Mutating a nanobody against competence protein ComEA

The target is competence protein ComEA from Oceanospirillaceae: MKGFIALFALAISLTFSSVHAEEPNGPVNINTASAEELSELKGVGKTKAEAIVAHRNEHGEFSKVEDLTQVKGIGESILKSNRPLLSLE

The starting nanobody, with both chains numbered sequentially rather than by an antibody scheme: QVQLVESGGGLVQAGGSLRLSCAASGYPVESLGMGWYRQAPGKERELVAGILAKSGRTYYADSVKGRFTISRDNAKNTVYLQMNSLKPEDTAVYYCAAYFADRSDYDYWGQGTQVTVSS

Backbone model:
Amino acid sequence: MKGFIALFALAISLTFSSVHAEEPNGPVNINTASAEELSELKGVGKTKAEAIVAHRNEHGEFSKVEDLTQVKGIGESILKSNRPLLSLE
Amino acid sequence: QVQLVESGGGLVQAGGSLRLSCAASGYPVESLGMGWYRQAPGKERELVAGILAKSGRTYYADSVKGRFTISRDNAKNTVYLQMNSLKPEDTAVYYCAAYFADRSDYDYWGQGTQVTVSS
């Protein structure tokens, strides 16, 4: 009878790249901002902010800021009043 | 009933600085989206700078970025616009404005304060 003892040294090296946290200034990124932050936009509020997040999760990231109007409840009026505050990056 | 009163405008030489104040009453400034707008003669009113309610995120028109700073003092219920490196093109009436994020049909405006930058 022969027993084989194999010691397996598990060395898992995981490198985590820290995402640099941006200061809370500059335009709101509609592709990454949380529903809470989006809810602070003029005319948006909680329900429409959640709809923005749902839309980008279902349809992918916005490729143009103007595509925000594809979200239910967000029309040209809301887009225009927030336009200087909005970004994709 | 939010009421906004601007102050701090005046005449200043190019390259100079001014600080505008917007004293709010009727509601806490930390619960309002707030901003500074300006209107030069013959032009549309334009955004200068803004600050979001809860997050305090600030944003600026490209023409003032790096020169102007918006801030708020919640204890004094006041929003400020620090204007540095002023140019004659910054000459305008400056207005403070406020809105509730969850109400799309309300804007509150101050009466405006004149800023004149001489060359």
């Amino acid at each position: 009878m022969k027993g084989f003892i194999a010691l397996f040294a598990l060395a898992i090296s995981l490198t985590f790249s820290s995402v640099h946290a941006e200061e809370p200034n500059g335009p709101v990124n509609i592709n990454t901002a949380s529903a809470e932050e989006l809810s602070e936009l003029k005319g948006v509020g909680k329900t429409k902010a959640e709809a923005i997040v749902a839309h980008r999760n279902e349809h992918g990231e916005f490729s143009k800021v103007e595509d925000l109007t594809q979200v239910k409840g967000i029309g040209e009026s809301i887009l225009k009043s927030n336009r200087p505050l909005l970004s994709l990056e | 009933q939010v009421q906004l009163v601007e102050s701090g405008g005046g005449l200043v030489q190019a390259g100079g600085s001014l600080r505008l104040s917007c004293a709010a009453s009727g509601y806490p400034v930390e619960s309002l989206g707030m901003g500074w707008y300006r209107q030069a003669p013959g032009k549309e009113r334009e955004l200068v700078a803004g600050i979001l309610a809860k997050s305090g995120r600030t944003y600026y028109a490209d023409s003032v970025k790096g020169r102007f700073t918006i801030s708020r003092d919640n204890a004094k219920n006041t929003v400020y616009l620090q204007m540095n490196s002023l140019k004659p093109e910054d000459t305008a009436v400056y207005y403070c404005a406020a809105y509730f994020a969850d109400r799309s049909d309300y804007d509150y405006w101050g009466q405006g304060t004149q800023v004149t930058v001489s060359s």

All structures and outcomes here are model predictions, and none has been checked by experiment.

If R57Q and Y59R are introduced in trial 1, the predicted verdict for binding is a large impairment. In the binder's CDR2, R57 forms a salt bridge with target E37 and hydrogen-bonds to the backbone of target N25, while Y59 rests on target L85. Glutamine gives up the charge pairing, and arginine probably suits the leucine poorly. The mutant has no reliable pose, so such explanations are inferences.

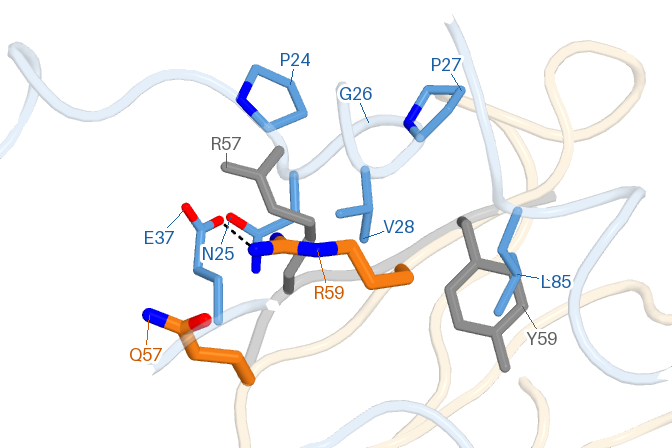
R57Q and Y59R near target N25, E37 and L85, with old side chains gray, new ones orange and target residues blue. Each close-up shows one of several predicted models, with close polar atoms joined by dashes; a bond that most other predictions lack is treated as absent in the text.

Should R57T, T58L, Y59S and D102R be made in trial 2, recognition of the target is expected to deteriorate. Binder T58 makes backbone hydrogen bonds to target P24 and G26, and D102 in CDR3 only grazes target G45. The mutant's placement is uncertain, but shortening both 57 and 59 plausibly leaves too little against E37 and L85.

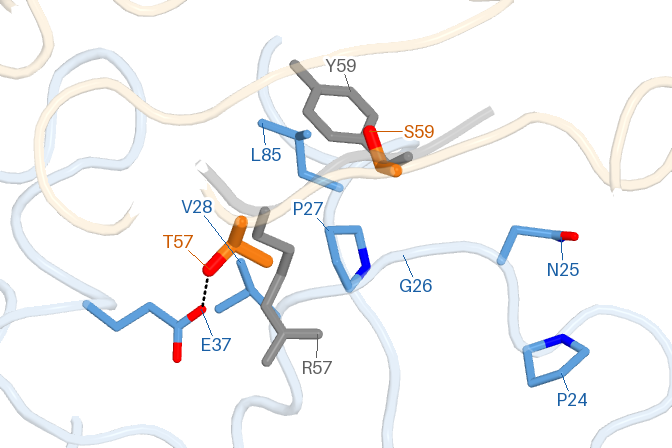
R57T and Y59S beside target P24, E37 and L85.

With R57A and Y99V in place in trial 3, predicted binding is much weaker than for the running best. Y99 in CDR3 lies against target K42 and hydrogen-bonds to the backbone of target E40. Valine has neither its reach nor its hydroxyl, and alanine cannot pair with E37. No dependable pose emerges, and both loops may have lost their hold.

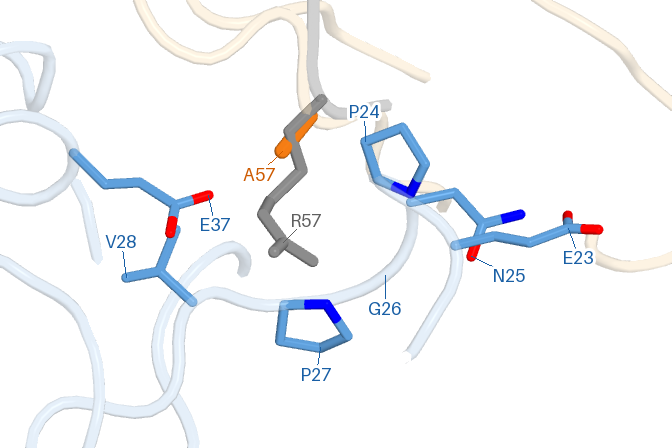
R57A overlaid on the earlier pose, near target N25 and E37.

The T58N, Y59F, Y99F, D107F mutant of trial 4 is predicted to bind less avidly than the running best. It keeps both rings but removes their hydroxyls, including the one at 99 that likely bonds to target E40. It also removes the charge by which D107 in CDR3 pairs with target K42. Those are plausible costs, though the pose is unresolved.

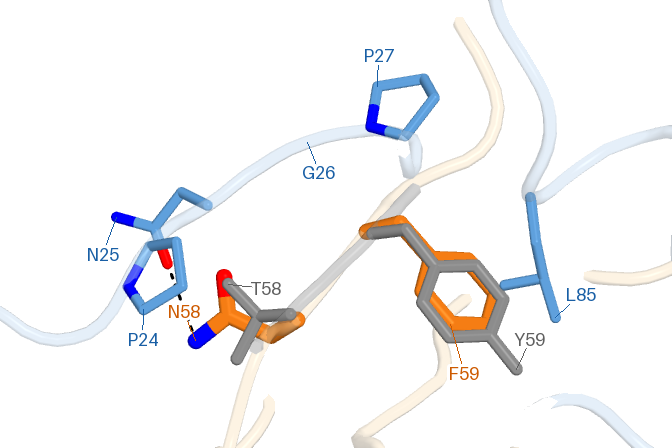
T58N and Y59F near target P24, G26 and L85.

For the binder carrying R57W, T58Y and A101I in trial 5, the modelled association is disfavored relative to the running best. A101 in CDR3 sits against target E40 and shares a backbone hydrogen bond with target G43. Larger side chains at 58 and 101 could disturb these close backbone approaches, but there is no trustworthy pose to confirm it.

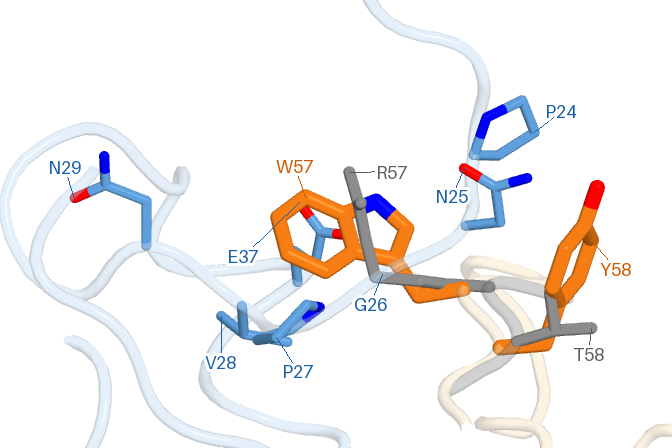
R57W and T58Y overlaid on the earlier pose, near target P24, G26 and E37.

It seems from the prediction in trial 6 that R57S and D102G together are about inconsequential for binding. The binder shifts: S57 and Y59 meet target P27, G102 makes a backbone hydrogen bond with target S39, and K54 pairs with target E36. These gains apparently offset losing the R57 contacts, the T58 backbone bonds and the packing of A101. The E37 salt bridge therefore looks replaceable, but the starting design remains the running best.

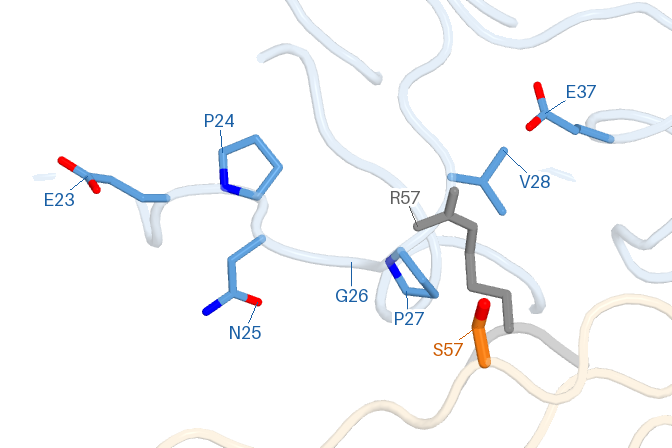
R57S near target N25, P27 and E37.

If R57I, Y59F, Y99W and S104A are introduced in trial 7, the computed verdict is improvement, and all four carry forward. The pose shifts, and T58 loses its backbone bonds. I57 and F59 cover target P27, a good nonpolar match, with F59 still on L85. W99 keeps the contacts with target K42 and the E40 backbone, presumably bonding through its indole NH, while A104 only skims the target near G43. Binder D102 gains hydrogen bonds to target S39, and K54 now leans on E40. No single mutation can take the credit.

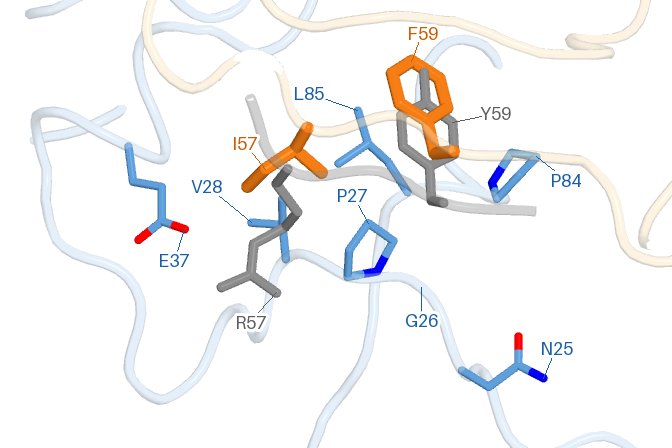
R57I and Y59F near target P27, E37 and L85.

Should F59R and D107T be made in trial 8, predicted recognition deteriorates sharply. A charge replaces the ring covering target P27 and L85, and threonine cannot keep the salt bridge to target K42. Either could explain why no convincing pose is found.

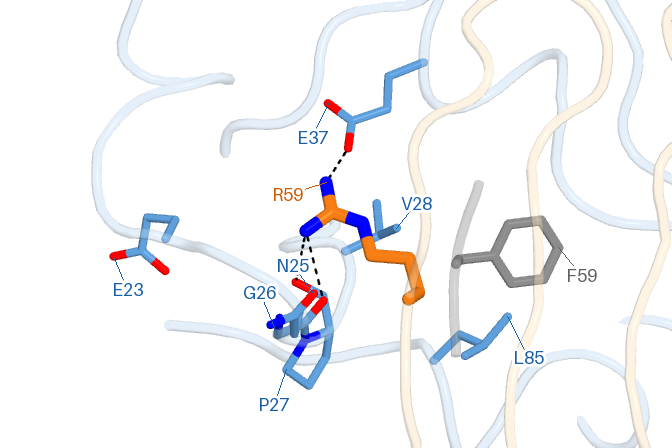
F59R near target P27 and L85.

With L52K, K54Y, I57M and D107Y in place in trial 9, modelled binding is far weaker than for the running best. L52 in CDR2 touches target E40 and L85, and K54 also lies against E40. The pose is uncertain, but putting lysine beside L85 and again removing the acidic partner of target K42 both look costly.

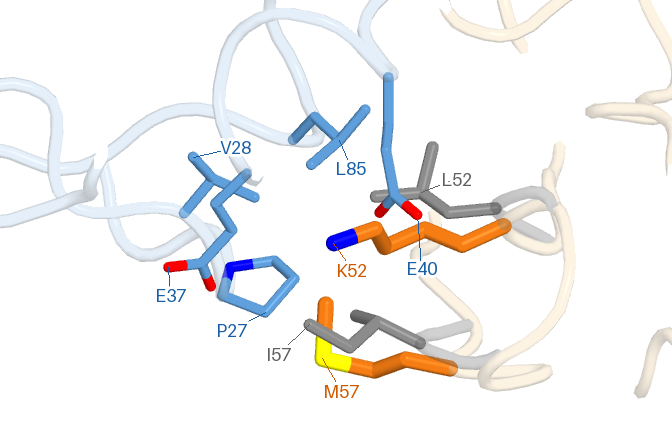
L52K and I57M overlaid on the earlier pose, near target P27, E40 and L85.

The S55Y, I57Y, F59L mutant of trial 10 is expected to bind much less avidly than the running best. S55 in CDR2 hydrogen-bonds to target E40 through both backbone and side chain. Two new rings may crowd this loop, while leucine offers less surface to target P27 and L85. No reliable pose is available to check this.

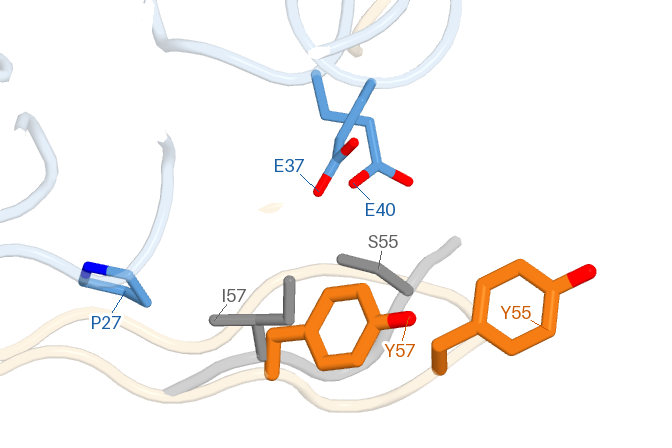
S55Y and I57Y overlaid on the earlier pose, near target P27, E37 and E40.

For the binder carrying L52I, S55I and F59W in trial 11, the predicted association is disfavored relative to the running best. W59 adds target P84 to its contacts and I55 rests on target E37 and E40, but I52 leaves L85 and the binder shifts. K54 gains a salt bridge to E40, yet hydrogen bonds to E40 from K54, S55 and W99 disappear, as does the D102 backbone bond to target S39. The added packing apparently cannot pay for these losses.

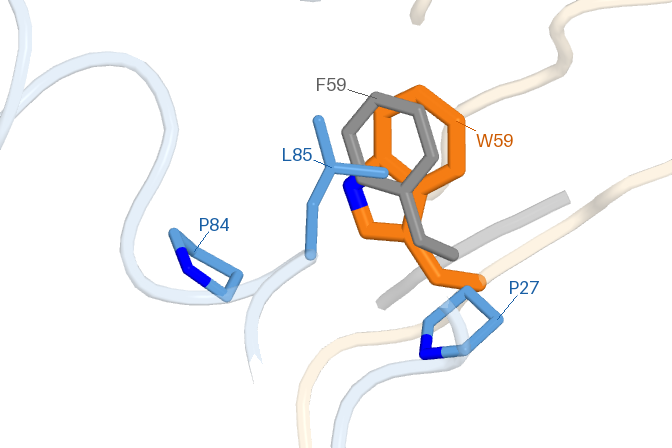
F59W beside target P27, P84 and L85.

It seems that F59Y and D102N, placed in the running best in trial 12, are favorable to predicted binding, so both are kept. The restored tyrosine lies on target P84 and L85 instead of P27 and L85, and binder framework residue Y37 gains a hydrogen bond to target S81. N102 keeps the aspartate's backbone bonds to target S39 and K46 and its additional bond to S39. Dropping a negative charge near target E36 and E40 may also help.

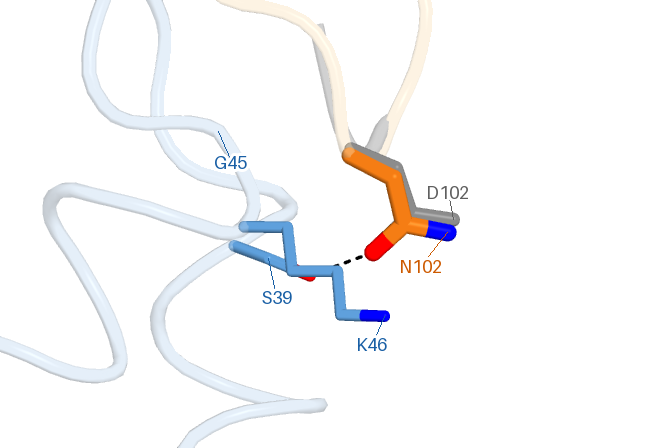
D102N beside target S39, G45 and K46.

If K54H, I57Y, Y59F and N102Q are introduced in trial 13, the modelled verdict is a large impairment. H54 loses the backbone bond to target E40 and scarcely reaches it, and binder Y37 loses its bond to target S81. Y57, F59 and Q102 keep their predecessors' contacts. The two lost bonds are suspects, though they may not explain so large a drop.

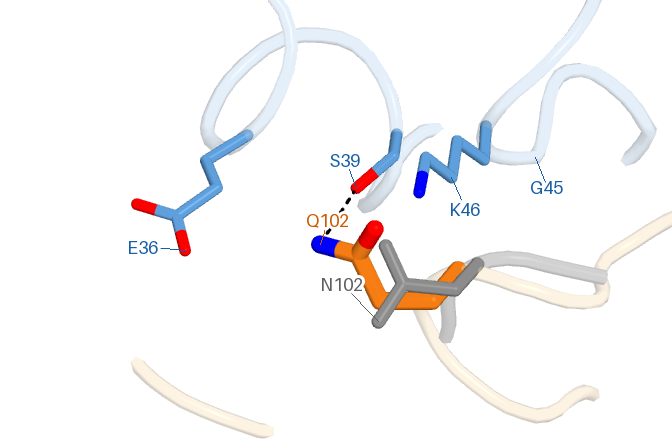
N102Q near target E36, S39 and K46.

Should S55M, A101S and R103S be made in trial 14, recognition is predicted to improve, and this becomes the running best. M55 gives up the serine's side-chain bond but keeps the backbone bond to target E40 and lies along E37 and E40. Its flexible chain probably suits their nonpolar stems. Binder A53 adds another backbone bond to E40. S101 has only slight contact with the target, as does 103 before and after, so the contacts say little about their share.

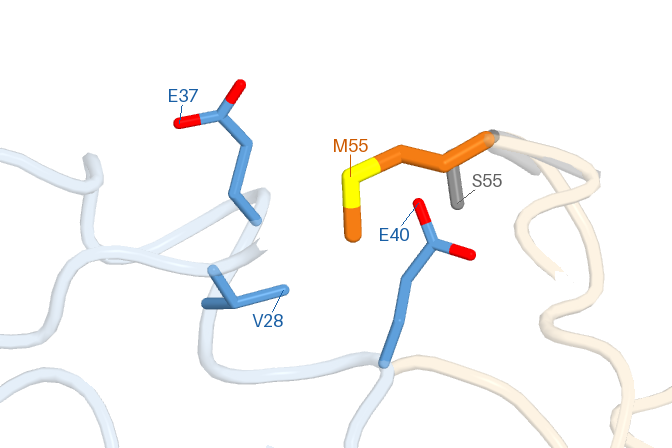
S55M beside target E37 and E40.

With L52G, I57V and S103R in place in trial 15, computed binding is much weaker than for the running best. Glycine removes the side chain touching target L85, valine trims the one on P27, and arginine returns to a marginal position near target K46. The pose is unresolved, but lost nonpolar packing is a reasonable guess.

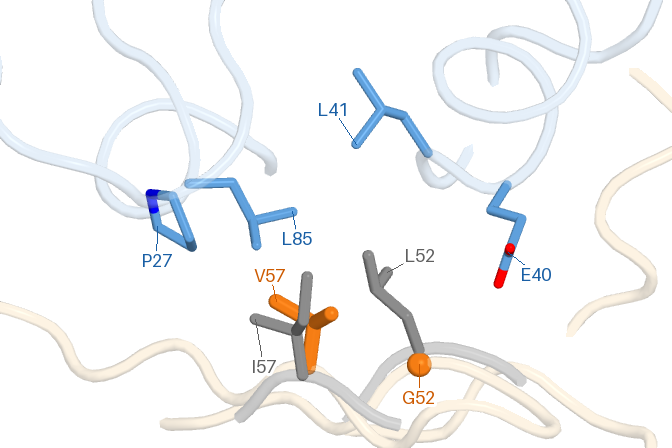
L52G and I57V overlaid on the earlier pose, near target P27 and L85.

The L52V, I57K, N102G mutant of trial 16 is predicted to bind far less avidly than the running best, and has no dependable pose. It shortens the contact with target L85, puts a charge against P27 and removes the side chain facing S39. Glycine at 102 was tolerated in trial 6, so the CDR2 mutations may matter more, although the background differs.

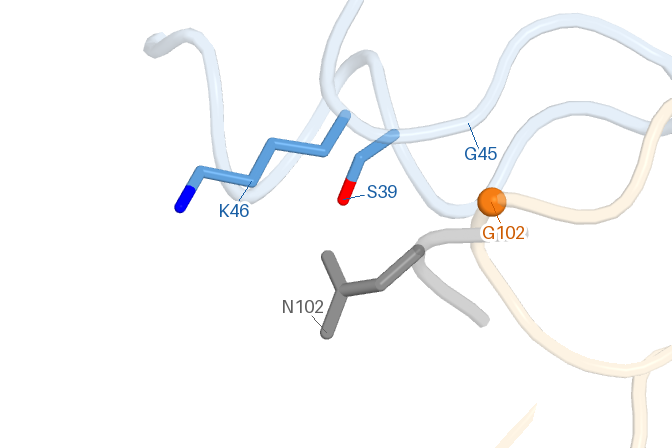
N102G overlaid on the earlier pose, near target S39 and K46.

For the binder carrying K54M, M55R and N102L in trial 17, the modelled association is strongly disfavored relative to the running best. Arginine might seem a natural partner for target E37 and E40, but no credible pose results. Disturbing the backbone bonds from 54 and 55 to E40, or facing target S39 with a nonpolar leucine, could be responsible.

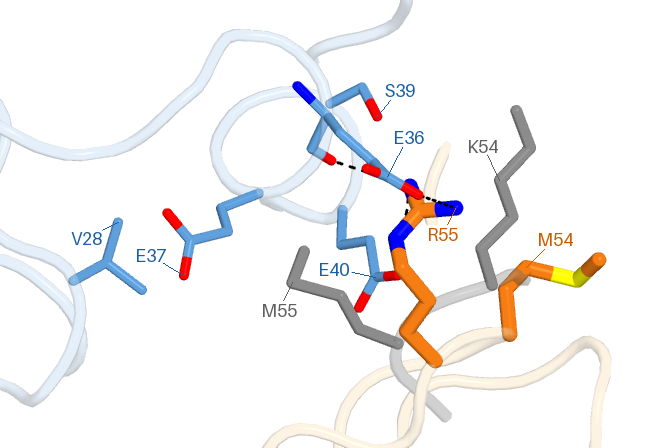
K54M and M55R near target E36, E37 and E40.

It seems that M55N, N102Q and D107F, tested in trial 18, are highly unfavorable to predicted binding. Asparagine offers less surface to target E37 and E40, and phenylalanine cannot pair with target K42. Q102 kept its bonds in trial 13, which points tentatively to the other two, but this mutant cannot be placed reliably.

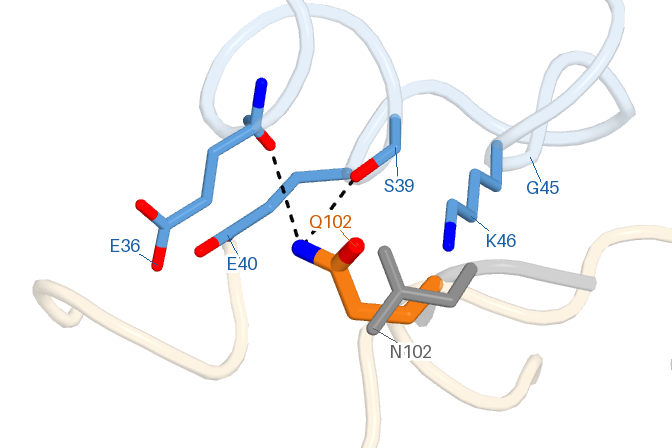
N102Q near target S39, E40 and K46.

The best design overall comes from trial 14 and differs from the start by S55M, R57I, Y99W, A101S, D102N, R103S and S104A. It is predicted to bind far better than the start, with moderate confidence in the interface.

Its sequence is: QVQLVESGGGLVQAGGSLRLSCAASGYPVESLGMGWYRQAPGKERELVAGILAKMGITYYADSVKGRFTISRDNAKNTVYLQMNSLKPEDTAVYYCAAWFSNSADYDYWGQGTQVTVSS

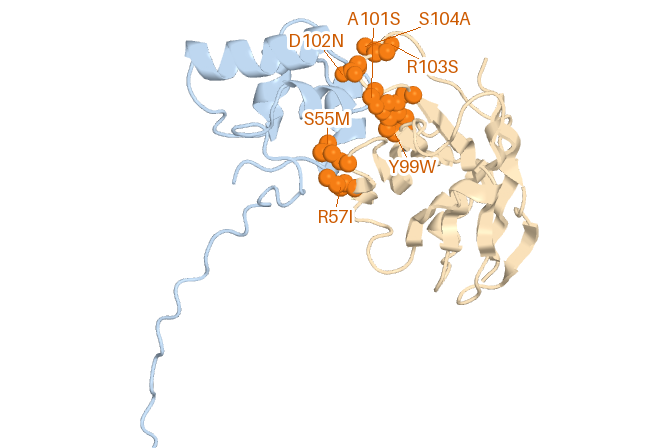
The final complex, with the target pale blue, the binder pale orange and side chains that differ from the start as orange spheres.

The predictions favor a binder that surrounds target E40 with hydrogen bonds, from the backbone of binder 53 to 55 and from W99, with lysine kept at 54 and methionine at 55. They favor nonpolar cover for target P27, P84 and L85, supplied by binder L47, L52, I57 and Y59. Target K42 is best met by binder Y37, W99 and an acidic D107, with Y37 also bonding to target S81. At 102, they favor a small polar asparagine that bonds to target S39 while its backbone engages S39 and K46.

The predictions argue against replacing L52, K54 or D107, putting arginine or a non-aromatic residue at 59, placing large rings at 55 or 57, and adding bulk at the expense of the bonds to target E40. Every trial combines mutations, so these preferences are patterns across variants rather than isolated effects.